Target, an N-acetyltransferase from Edaphobacter (possibly a single domain of the protein): MTKDEMETLIKTKTRNKVRIRHLEQREGDSVAFLSYSIDDPNKMTIWHTEVPLSLQHMGIGGKLVEEAVQMAARDSSYLRIVCPFAKEHLASHPELRDRYAVQLQ

Starting design, a 76-residue minibinder: SPAEEEEARDMRTLRRLAAALFRLMDRFDRIERELSRGGLSPAERERLDREQYRVHVRKLRLERRIERVLARLRAQ

Co-folded model of the target and the binder:
Amino acid sequence: MTKDEMETLIKTKTRNKVRIRHLEQREGDSVAFLSYSIDDPNKMTIWHTEVPLSLQHMGIGGKLVEEAVQMAARDSSYLRIVCPFAKEHLASHPELRDRYAVQLQ
Amino acid sequence: SPAEEEEARDMRTLRRLAAALFRLMDRFDRIERELSRGGLSPAERERLDREQYRVHVRKLRLERRIERVLARLRAQ
Repeated sequence: MTKDEMETLIKTKTRNKVRIRHLEQREGDSVAFLSYSIDDPNKMTIWHTEVPLSLQHMGIGGKLVEEAVQMAARDSSYLRIVCPFAKEHLASHPELRDRYAVQLQ
Repeated sequence: SPAEEEEARDMRTLRRLAAALFRLMDRFDRIERELSRGGLSPAERERLDREQYRVHVRKLRLERRIERVLARLRAQ
């Protein structure tokens, strides 16, 4: 199998399952992200938050979680939170749930 | 040649990483199906959520490693 054939196989296999998407925040050459999926019926799942060392202690992880909550609220989605950082952030910031009236699963 | 040897090593690595990724994708999907069936206690749901999280993170890290190997192969 050629390298192009292998790359095509990997892309084909990964494309058609739970679609994982990212919210990103860029600062210079560094990228922080939050991974999520949208599922029927109107369920948003927050999977993972990753902040590179160069961007830590700037509140960027919390901003990504807030952006995800706003998206769920805007789309009237139930929010499933698997990501431990996002769970803790929402536990420490109950005003986010009240402000956006998001329903937790 | 050294270049051919490097490409062969990268292709072996790529095959190994892809196989591992596909196994993790299958595990992710099995957990999702179990969660979707319903009838789980809160403790059972929490256990499956944590396992699915670990699988998600492992898949993500494998995808990055795969991309780095693919980038090397493209640069040759």

The starting design laid two helices across the target. The first ran along a helical stretch that included target Met6, Leu9, Ile10 and Lys13. The second crossed a group of strands bearing target Phe33, Ser35, Trp47, His48 and Arg80, and reached the loop at Val82. All structures and binding outcomes described here were computational predictions, not measurements.

## Step 1: Met11→Ile and Phe22→Glu

After Met11→Ile and Phe22→Glu, both in the first helix, the binder was predicted to bind about as before. Met11 had rested against target Lys3, whereas isoleucine only grazed Met1 and Met6. Phe22 had covered target Leu9, Ile10 and Lys13, while glutamate merely brushed Lys13. New packing of binder Leu21 on target Thr14, and of binder Ile66 on target Ile10, may have offset the lost hydrophobic contact. The starting design remained the current lead.

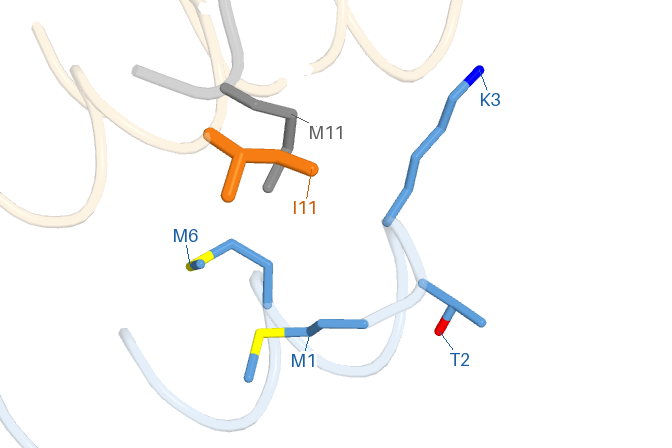
Met11→Ile beside target Met1, Lys3 and Met6, with the old side chain in gray, the new one in orange and target residues in blue. In every panel, a dashed line is a polar contact in that particular model; the text counts only contacts that most of the models share.

## Step 2: Glu46→Asp

According to the structural model, Glu46→Asp left binding essentially unaffected. Glu46, in the second helix, had no stable partner, and the shorter aspartate formed a salt bridge with target Lys87. Exposed ion pairs often yield little because water solvates both charges well, which may have been the case here. The substitution was not retained.

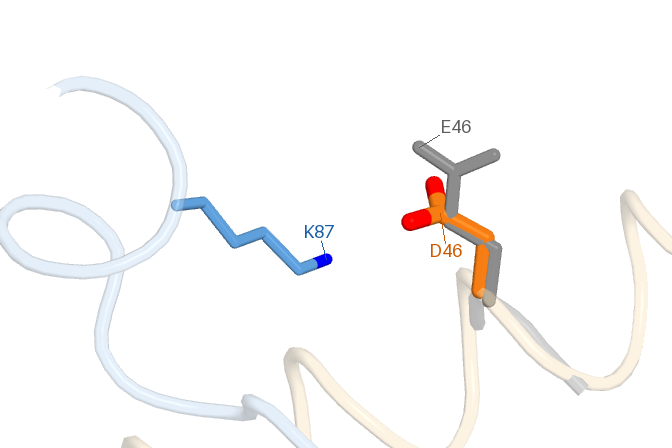
Glu46→Asp beside target Lys87.

## Step 3: Met25→Glu and Gln52→Ile

In terms of predicted binding, Met25→Glu with Gln52→Ile was an improvement over the current lead. In the first helix, position 25 moved from target Thr14 to Lys17, placing an acid beside a basic side chain. In the second, isoleucine kept the packing on target Trp47 but gave up glutamine's hydrogen bond to Arg80. An unfavorable approach of binder Glu32 to target Asp39 disappeared, as did the salt bridge from binder Asp49 to target Arg80.

Better charge matching and a nonpolar partner for the tryptophan were both plausible causes, and could not be separated. The pair was carried forward as the current lead.

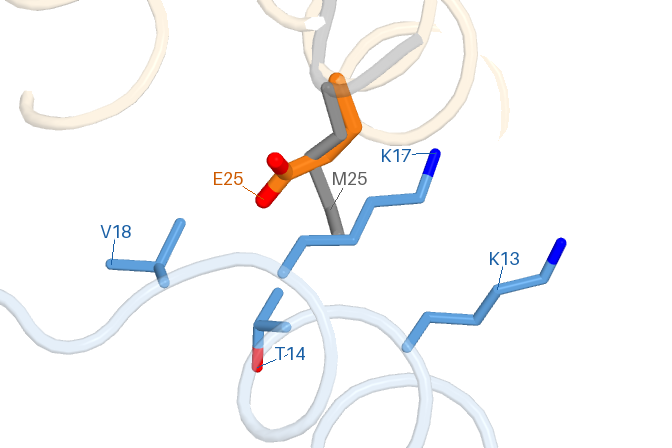
Met25→Glu among target Lys13, Thr14, Lys17 and Val18.

## Step 4: Asp29→Gln and Lys59→Ile

The Asp29→Gln, Lys59→Ile variant showed about the same predicted binding as the current lead. Asp29, in the first helix, had formed a salt bridge with target Lys17, whereas neutral glutamine made only glancing contact with Asn16, Lys17 and Val18. Position 59, in the second helix, had no consistent partner in either form. The salt bridge therefore appeared dispensable, and neither substitution was kept.

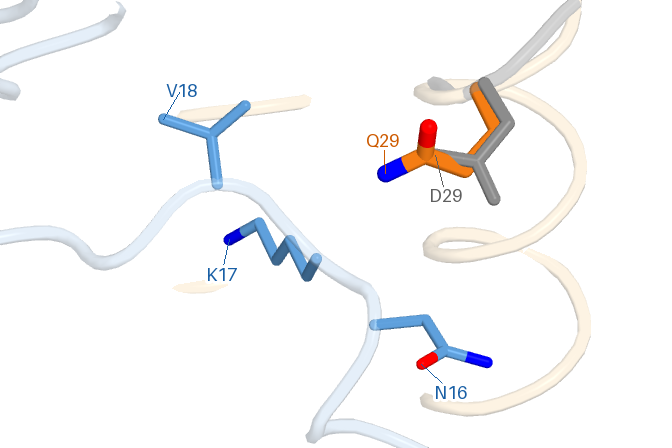
Asp29→Gln near target Asn16, Lys17 and Val18.

## Step 5: Asp26→Tyr

What Asp26→Tyr did to predicted binding was leave it much as it was. Neither the acid nor the aromatic ring at this first-helix position engaged the target steadily, so the added bulk presumably buried no useful surface. The current lead stood.

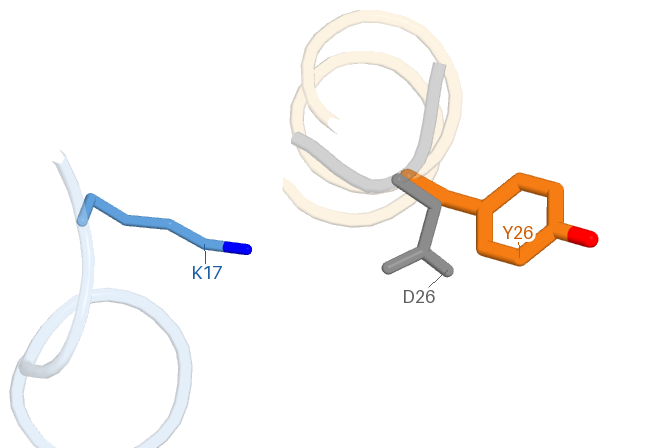
Asp26→Tyr shown with target Lys17.

## Step 6: Tyr53→Ile and Leu60→Val

Upon Tyr53→Ile and Leu60→Val, both in the second helix, the complex was predicted to form less readily. Tyr53 had spread over target Trp47, His48, Val82, Cys83 and Pro84, with a hydrogen bond to His48. Isoleucine, unable to make that bond, touched Ile20 and Trp47 instead. Val60 kept leucine's contact with target Phe33 and added His22.

The binder also shifted. Its Glu25 paired with target Lys17, but its Phe28 and Ile52 left target Trp47, and its Glu32 lost target Arg80. Loss of the polar anchor at position 53 may have contributed, though Val60 could not be excluded. The variant was dropped.

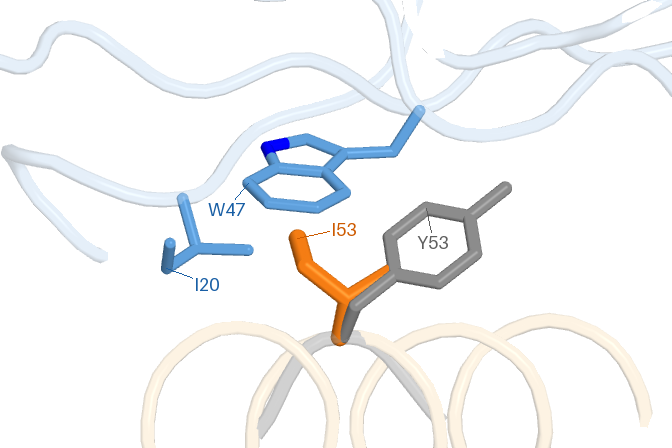
Tyr53→Ile near target Ile20 and Trp47, with the old binder superimposed on the new pose.

## Step 7: Leu21→Ile and Glu25→Arg

After Leu21→Ile and Glu25→Arg, the binder was predicted to bind more loosely. Position 21 stayed on target Thr14. Arg25 left target Lys17 to lie along Thr14, Arg15 and Asn16, hydrogen bonding to the backbone of Lys13. Binder Glu7 gained a salt bridge to target Lys3, while binder Phe22 lost target Ile10. A positive charge beside this basic stretch may have cost more than the new bonds returned, although it was not tested alone. The current lead was kept.

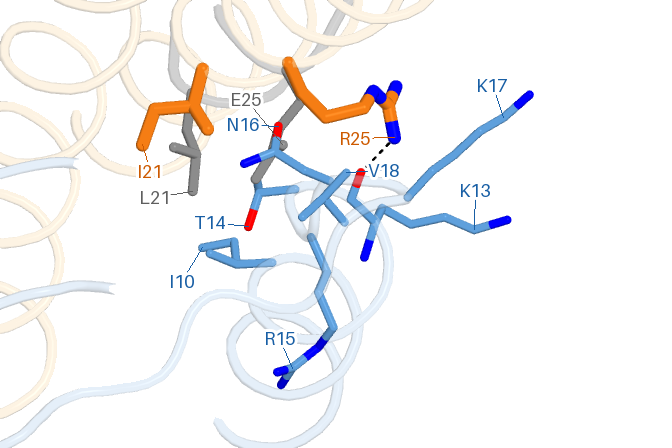
Glu25→Arg and Leu21→Ile beside target Ile10 and the stretch from Lys13 to Val18.

## Step 8: Tyr53→Glu

According to the structural model, Tyr53→Glu increased binding to the target. Glutamate preserved the hydrogen bond to target His48 and the packing on Val82 and Pro84, while giving up the ring's contacts with Trp47 and Cys83. The salt bridge between binder Arg64 and target Glu50 was also lost. Position 53 thus seemed to need a polar group that could reach His48 more than it needed aromatic bulk, and a carboxylate is a good acceptor for histidine. This variant became the current lead.

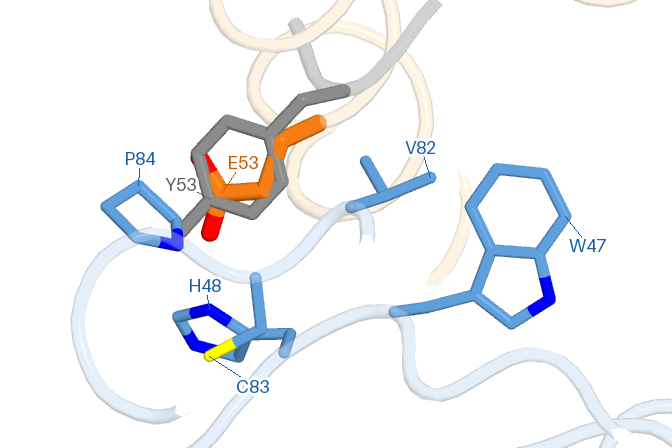
Tyr53→Glu among target Trp47, His48, Val82, Cys83 and Pro84.

## Step 9: Phe22→Val and Glu53→Asp

In terms of predicted binding, Phe22→Val with Glu53→Asp was a large step backward from the current lead. The variant could not be placed reliably on the target, so its contacts were unknown. Valine offered less surface for target Leu9, Ile10 and Lys13, and aspartate, one methylene shorter than glutamate, may have fallen short of target His48. Since Phe22 had been replaced without evident cost in step 1, suspicion fell more on Asp53. Both were discarded.

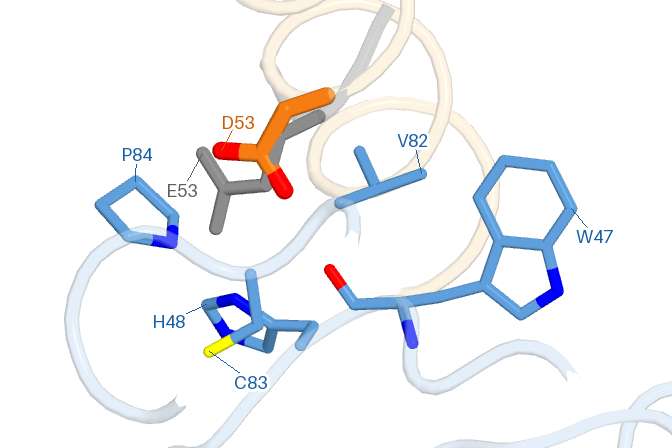
Glu53→Asp shown with target Trp47, His48, Val82, Cys83 and Pro84.

## Step 10: Ile52→Ser and Glu53→Asp

The Ile52→Ser, Glu53→Asp variant showed greatly reduced predicted binding. Again, no dependable binding mode emerged. Small, polar serine was an unlikely substitute for isoleucine against target Trp47. The recurrence of Asp53 strengthened the inference that reach toward target His48 mattered, but did not prove it. The current lead was unchanged.

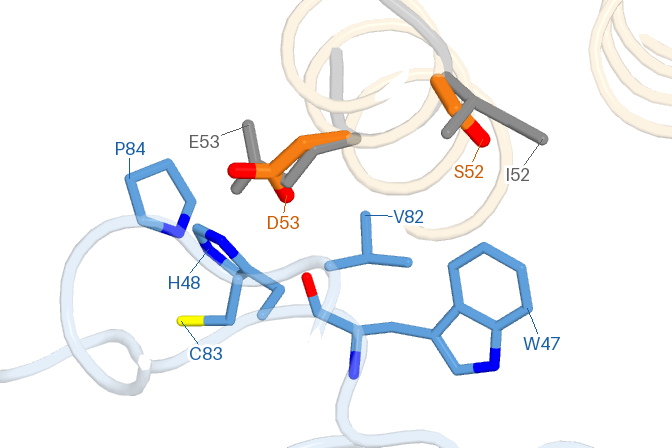
Glu53→Asp and Ile52→Ser near target Trp47, His48, Val82 and Pro84, with the variant superimposed on the earlier design's pose.

## Step 11: Phe22→Tyr and Asp49→Ile

What Phe22→Tyr and Asp49→Ile did to predicted binding was weaken it sharply. Tyrosine kept target Lys13 but lost Leu9 and Ile10. In the second helix, position 49 exchanged a salt bridge with target Lys87 for packing on Val82. The same hydrophobic contacts at position 22 had been lost harmlessly in step 1, so removal of the acid was a plausible cause, though the added hydroxyl may also have mattered. The pair was not adopted.

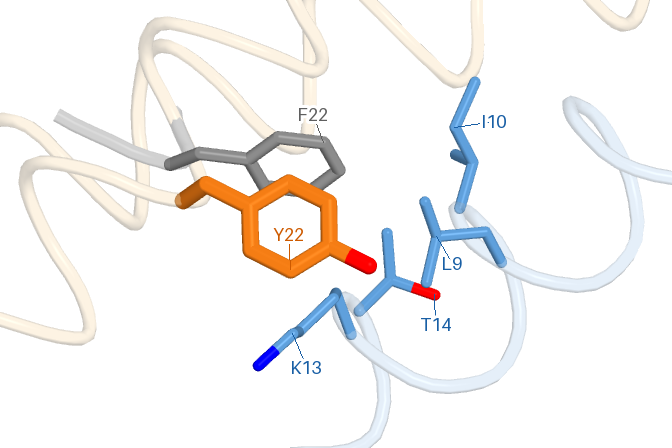
Phe22→Tyr beside target Leu9, Ile10, Lys13 and Thr14.

## Step 12: Glu25→Lys and Val57→Glu

Upon Glu25→Lys and Val57→Glu, the complex was predicted to form far less readily. Lys25 retained the contact with target Thr14 seen in the current lead and added Asn16. Position 57, in the second helix, still lay against target His48. These small contact changes did not explain the size of the loss. Electrostatics might have, since lysine put a positive charge by the basic stretch, as arginine had, and Glu57 added an acid near the binder's own Glu53. Neither was kept.

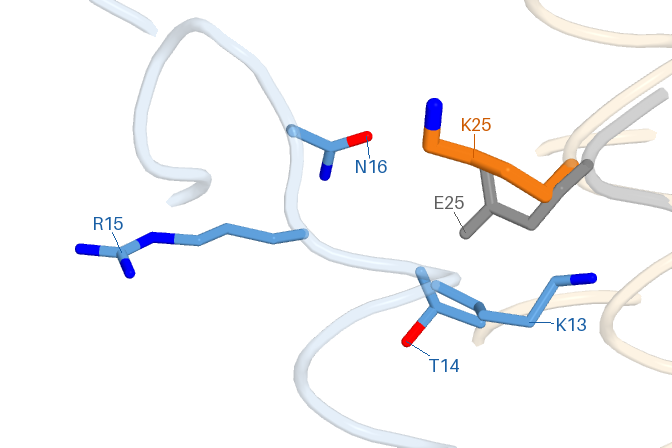
Glu25→Lys beside target Lys13, Thr14, Arg15 and Asn16.

## Step 13: Arg15→Ile and Glu32→Arg

After Arg15→Ile and Glu32→Arg, both in the first helix, the binder was expected to bind much more loosely. Position 15 continued to touch target Met6, but position 32 lost its salt bridge with target Arg80 and lay against Val18. Binder Asp49 picked up target Arg80, and binder His56 gained target His48, evidently without compensating. Reversing the charge opposite an arginine seemed the likelier cause, and the variant was set aside.

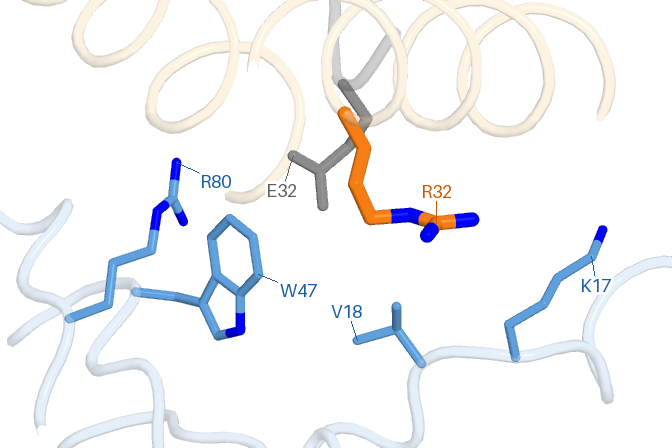
Glu32→Arg among target Lys17, Val18, Trp47 and Arg80.

## Step 14: Leu35→Trp and His56→Tyr

According to the structural model, Leu35→Trp with His56→Tyr decreased binding to the target. Leu35, in the first helix, had only skimmed target Arg80, whereas tryptophan packed against Arg80 and Gln105. In the second helix, Tyr56 preserved histidine's contacts with target Ile20 and Trp47 and its hydrogen bond to Ser35, and added His48. Binder Asp49 and Ile52 also gained contact with target Val82. The richer contacts did not account for the decline, though the larger rings may have crowded the site. The current lead stood.

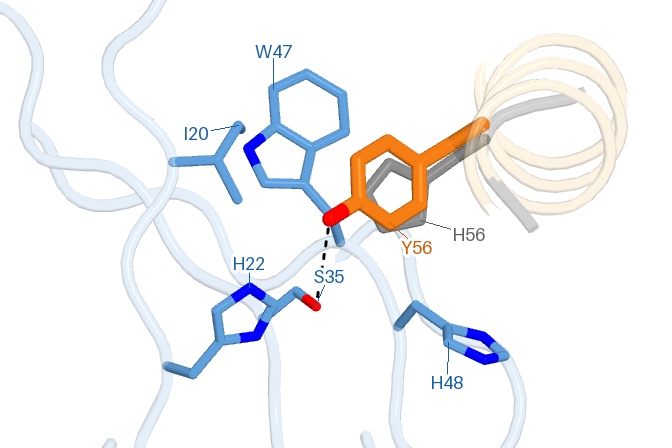
His56→Tyr among target Ile20, His22, Ser35, Trp47 and His48.

## Step 15: Glu32→Trp and His56→Ile

In terms of predicted binding, Glu32→Trp with His56→Ile fell far behind the current lead. Trp32 packed on target Asp39 and Trp47 in place of the salt bridge to Arg80. Ile56 still touched target Ile20 and Trp47 but could not hydrogen bond to Ser35. Binder Asp49 again paired with target Arg80, while binder Arg45 came unfavorably close to that same arginine. Trading two polar interactions for hydrophobic packing appeared to be a poor exchange, and it was not carried forward.

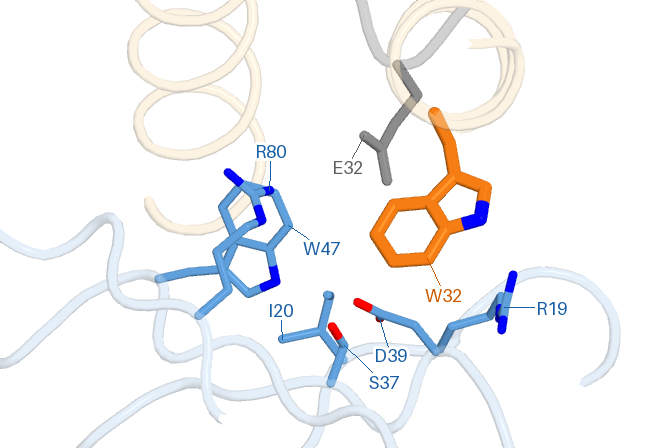
Glu32→Trp near target Arg19, Asp39, Trp47 and Arg80.

## Step 16: Ile52→Glu and Leu60→Ile

The Ile52→Glu, Leu60→Ile variant showed much weaker predicted binding. Glu52 stayed on target Trp47 and, along with binder Asp49, formed a salt bridge to target Arg80. Ile60 lost leucine's packing on target Phe33 and only brushed Ser35. The cost of placing a charge against the tryptophan, the lost packing, or both may have outweighed the new ion pairs. The variant was discarded.

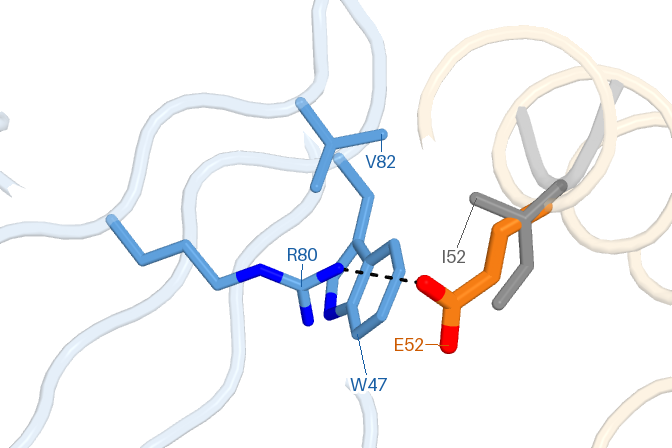
Ile52→Glu beside target Trp47, Arg80 and Val82.

## Step 17: Met11→Arg and Glu46→Asp

What Met11→Arg and Glu46→Asp did to predicted binding was strengthen it. Arg11 gave up methionine's contact with target Lys3 and only grazed Met1 and Met6, while Asp46 again paired with target Lys87. The binder shifted, bringing its Leu14 onto target Met1 and Leu9 and its Ala18 onto Leu9. Its Ala18 and Phe22 left target Ile10, and its Arg15 left target Met6.

The gain may have come from this reseating around Leu9. Asp46 alone had been neutral, but in an earlier background, so neither substitution could be credited individually. Both entered the current lead.

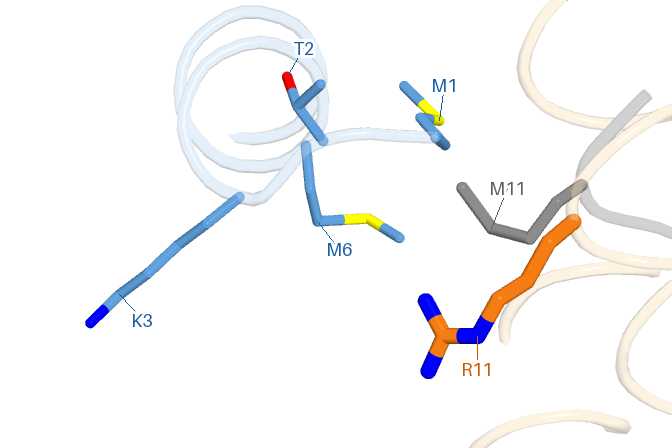
Met11→Arg near target Met1, Thr2, Lys3 and Met6.

## Step 18: Ile66→Glu

Upon Ile66→Glu, the complex was predicted to form less readily. Ile66, in the second helix, had packed on target Leu9 and Lys13, whereas glutamate found no stable partner, despite the nearby lysine. The binder moved again, and the contacts newly made by its Leu14 and Ala18 were lost. Ile66 therefore seemed to support a hydrophobic cluster around target Leu9 that a charged side chain could not maintain. The substitution was not kept.

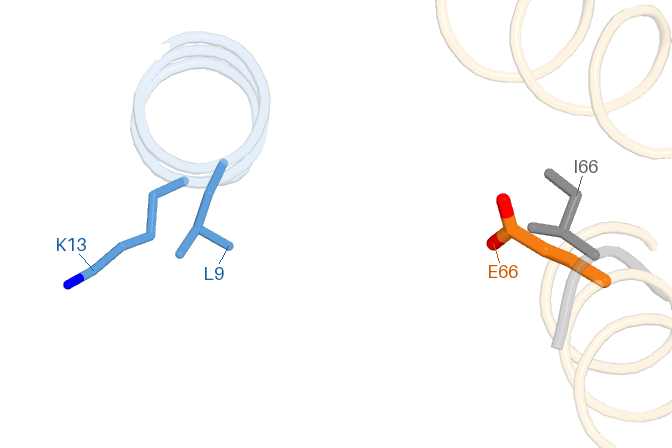
Ile66→Glu beside target Leu9 and Lys13.

## The final design and the preferences of the site

The best design overall was that of step 17: SPAEEEEARDRRTLRRLAAALFRLEDRFDRIERELSRGGLSPAERDRLDREIERVHVRKLRLERRIERVLARLRAQ

It carried Met11→Arg, Met25→Glu, Glu46→Asp, Gln52→Ile and Tyr53→Glu. Its interface was modelled with confidence, and it was predicted to bind far better than the starting design.

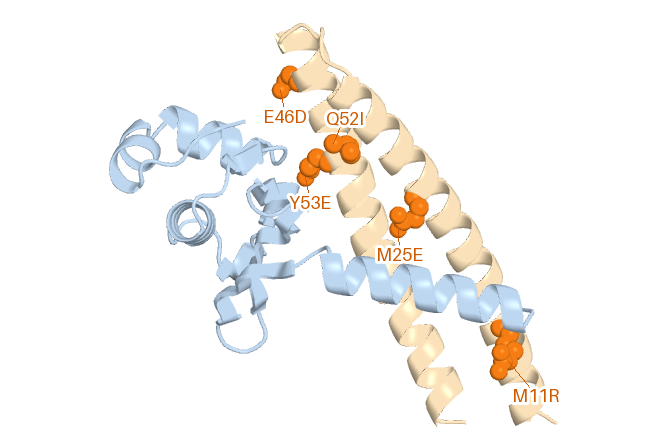
The final complex, with the target in pale blue, the binder in pale orange and the side chains that differ from the start as orange spheres.

Against the target's helical stretch, the predictions favored a nonpolar cluster on Leu9, supplied by binder Leu14, Ala18, Phe22 and Ile66. Beside it, they favored glutamate at binder position 25, which in the final model formed a salt bridge with target Arg15 and a hydrogen bond with Asn16.

Across the strands, the favored arrangement was binder Phe28 and Ile52 on target Trp47, binder Leu60 on target Phe33, and a compact polar ring, binder His56, bonded to target Ser35. Position 53 was best served by glutamate, an acceptor long enough to reach target His48. Acids on the binder met the neighboring basic residues, with Glu32 facing target Arg80 and Asp46 and Asp49 facing target Lys87, although Asp46 alone had added little. Changes at binder positions 26, 29 and 59 had little predicted effect.

The clearest single substitution to avoid was an acid at binder position 66. On the evidence of paired substitutions only, the predictions also disfavored a positive charge at 25, loss of the acid at 32 or 49, serine or glutamate at 52, aspartate or isoleucine at 53, tyrosine or isoleucine at 56, and β-branched residues at 60. Overall, they favored side chains matched in length and polarity to their partners over added bulk or additional salt bridges.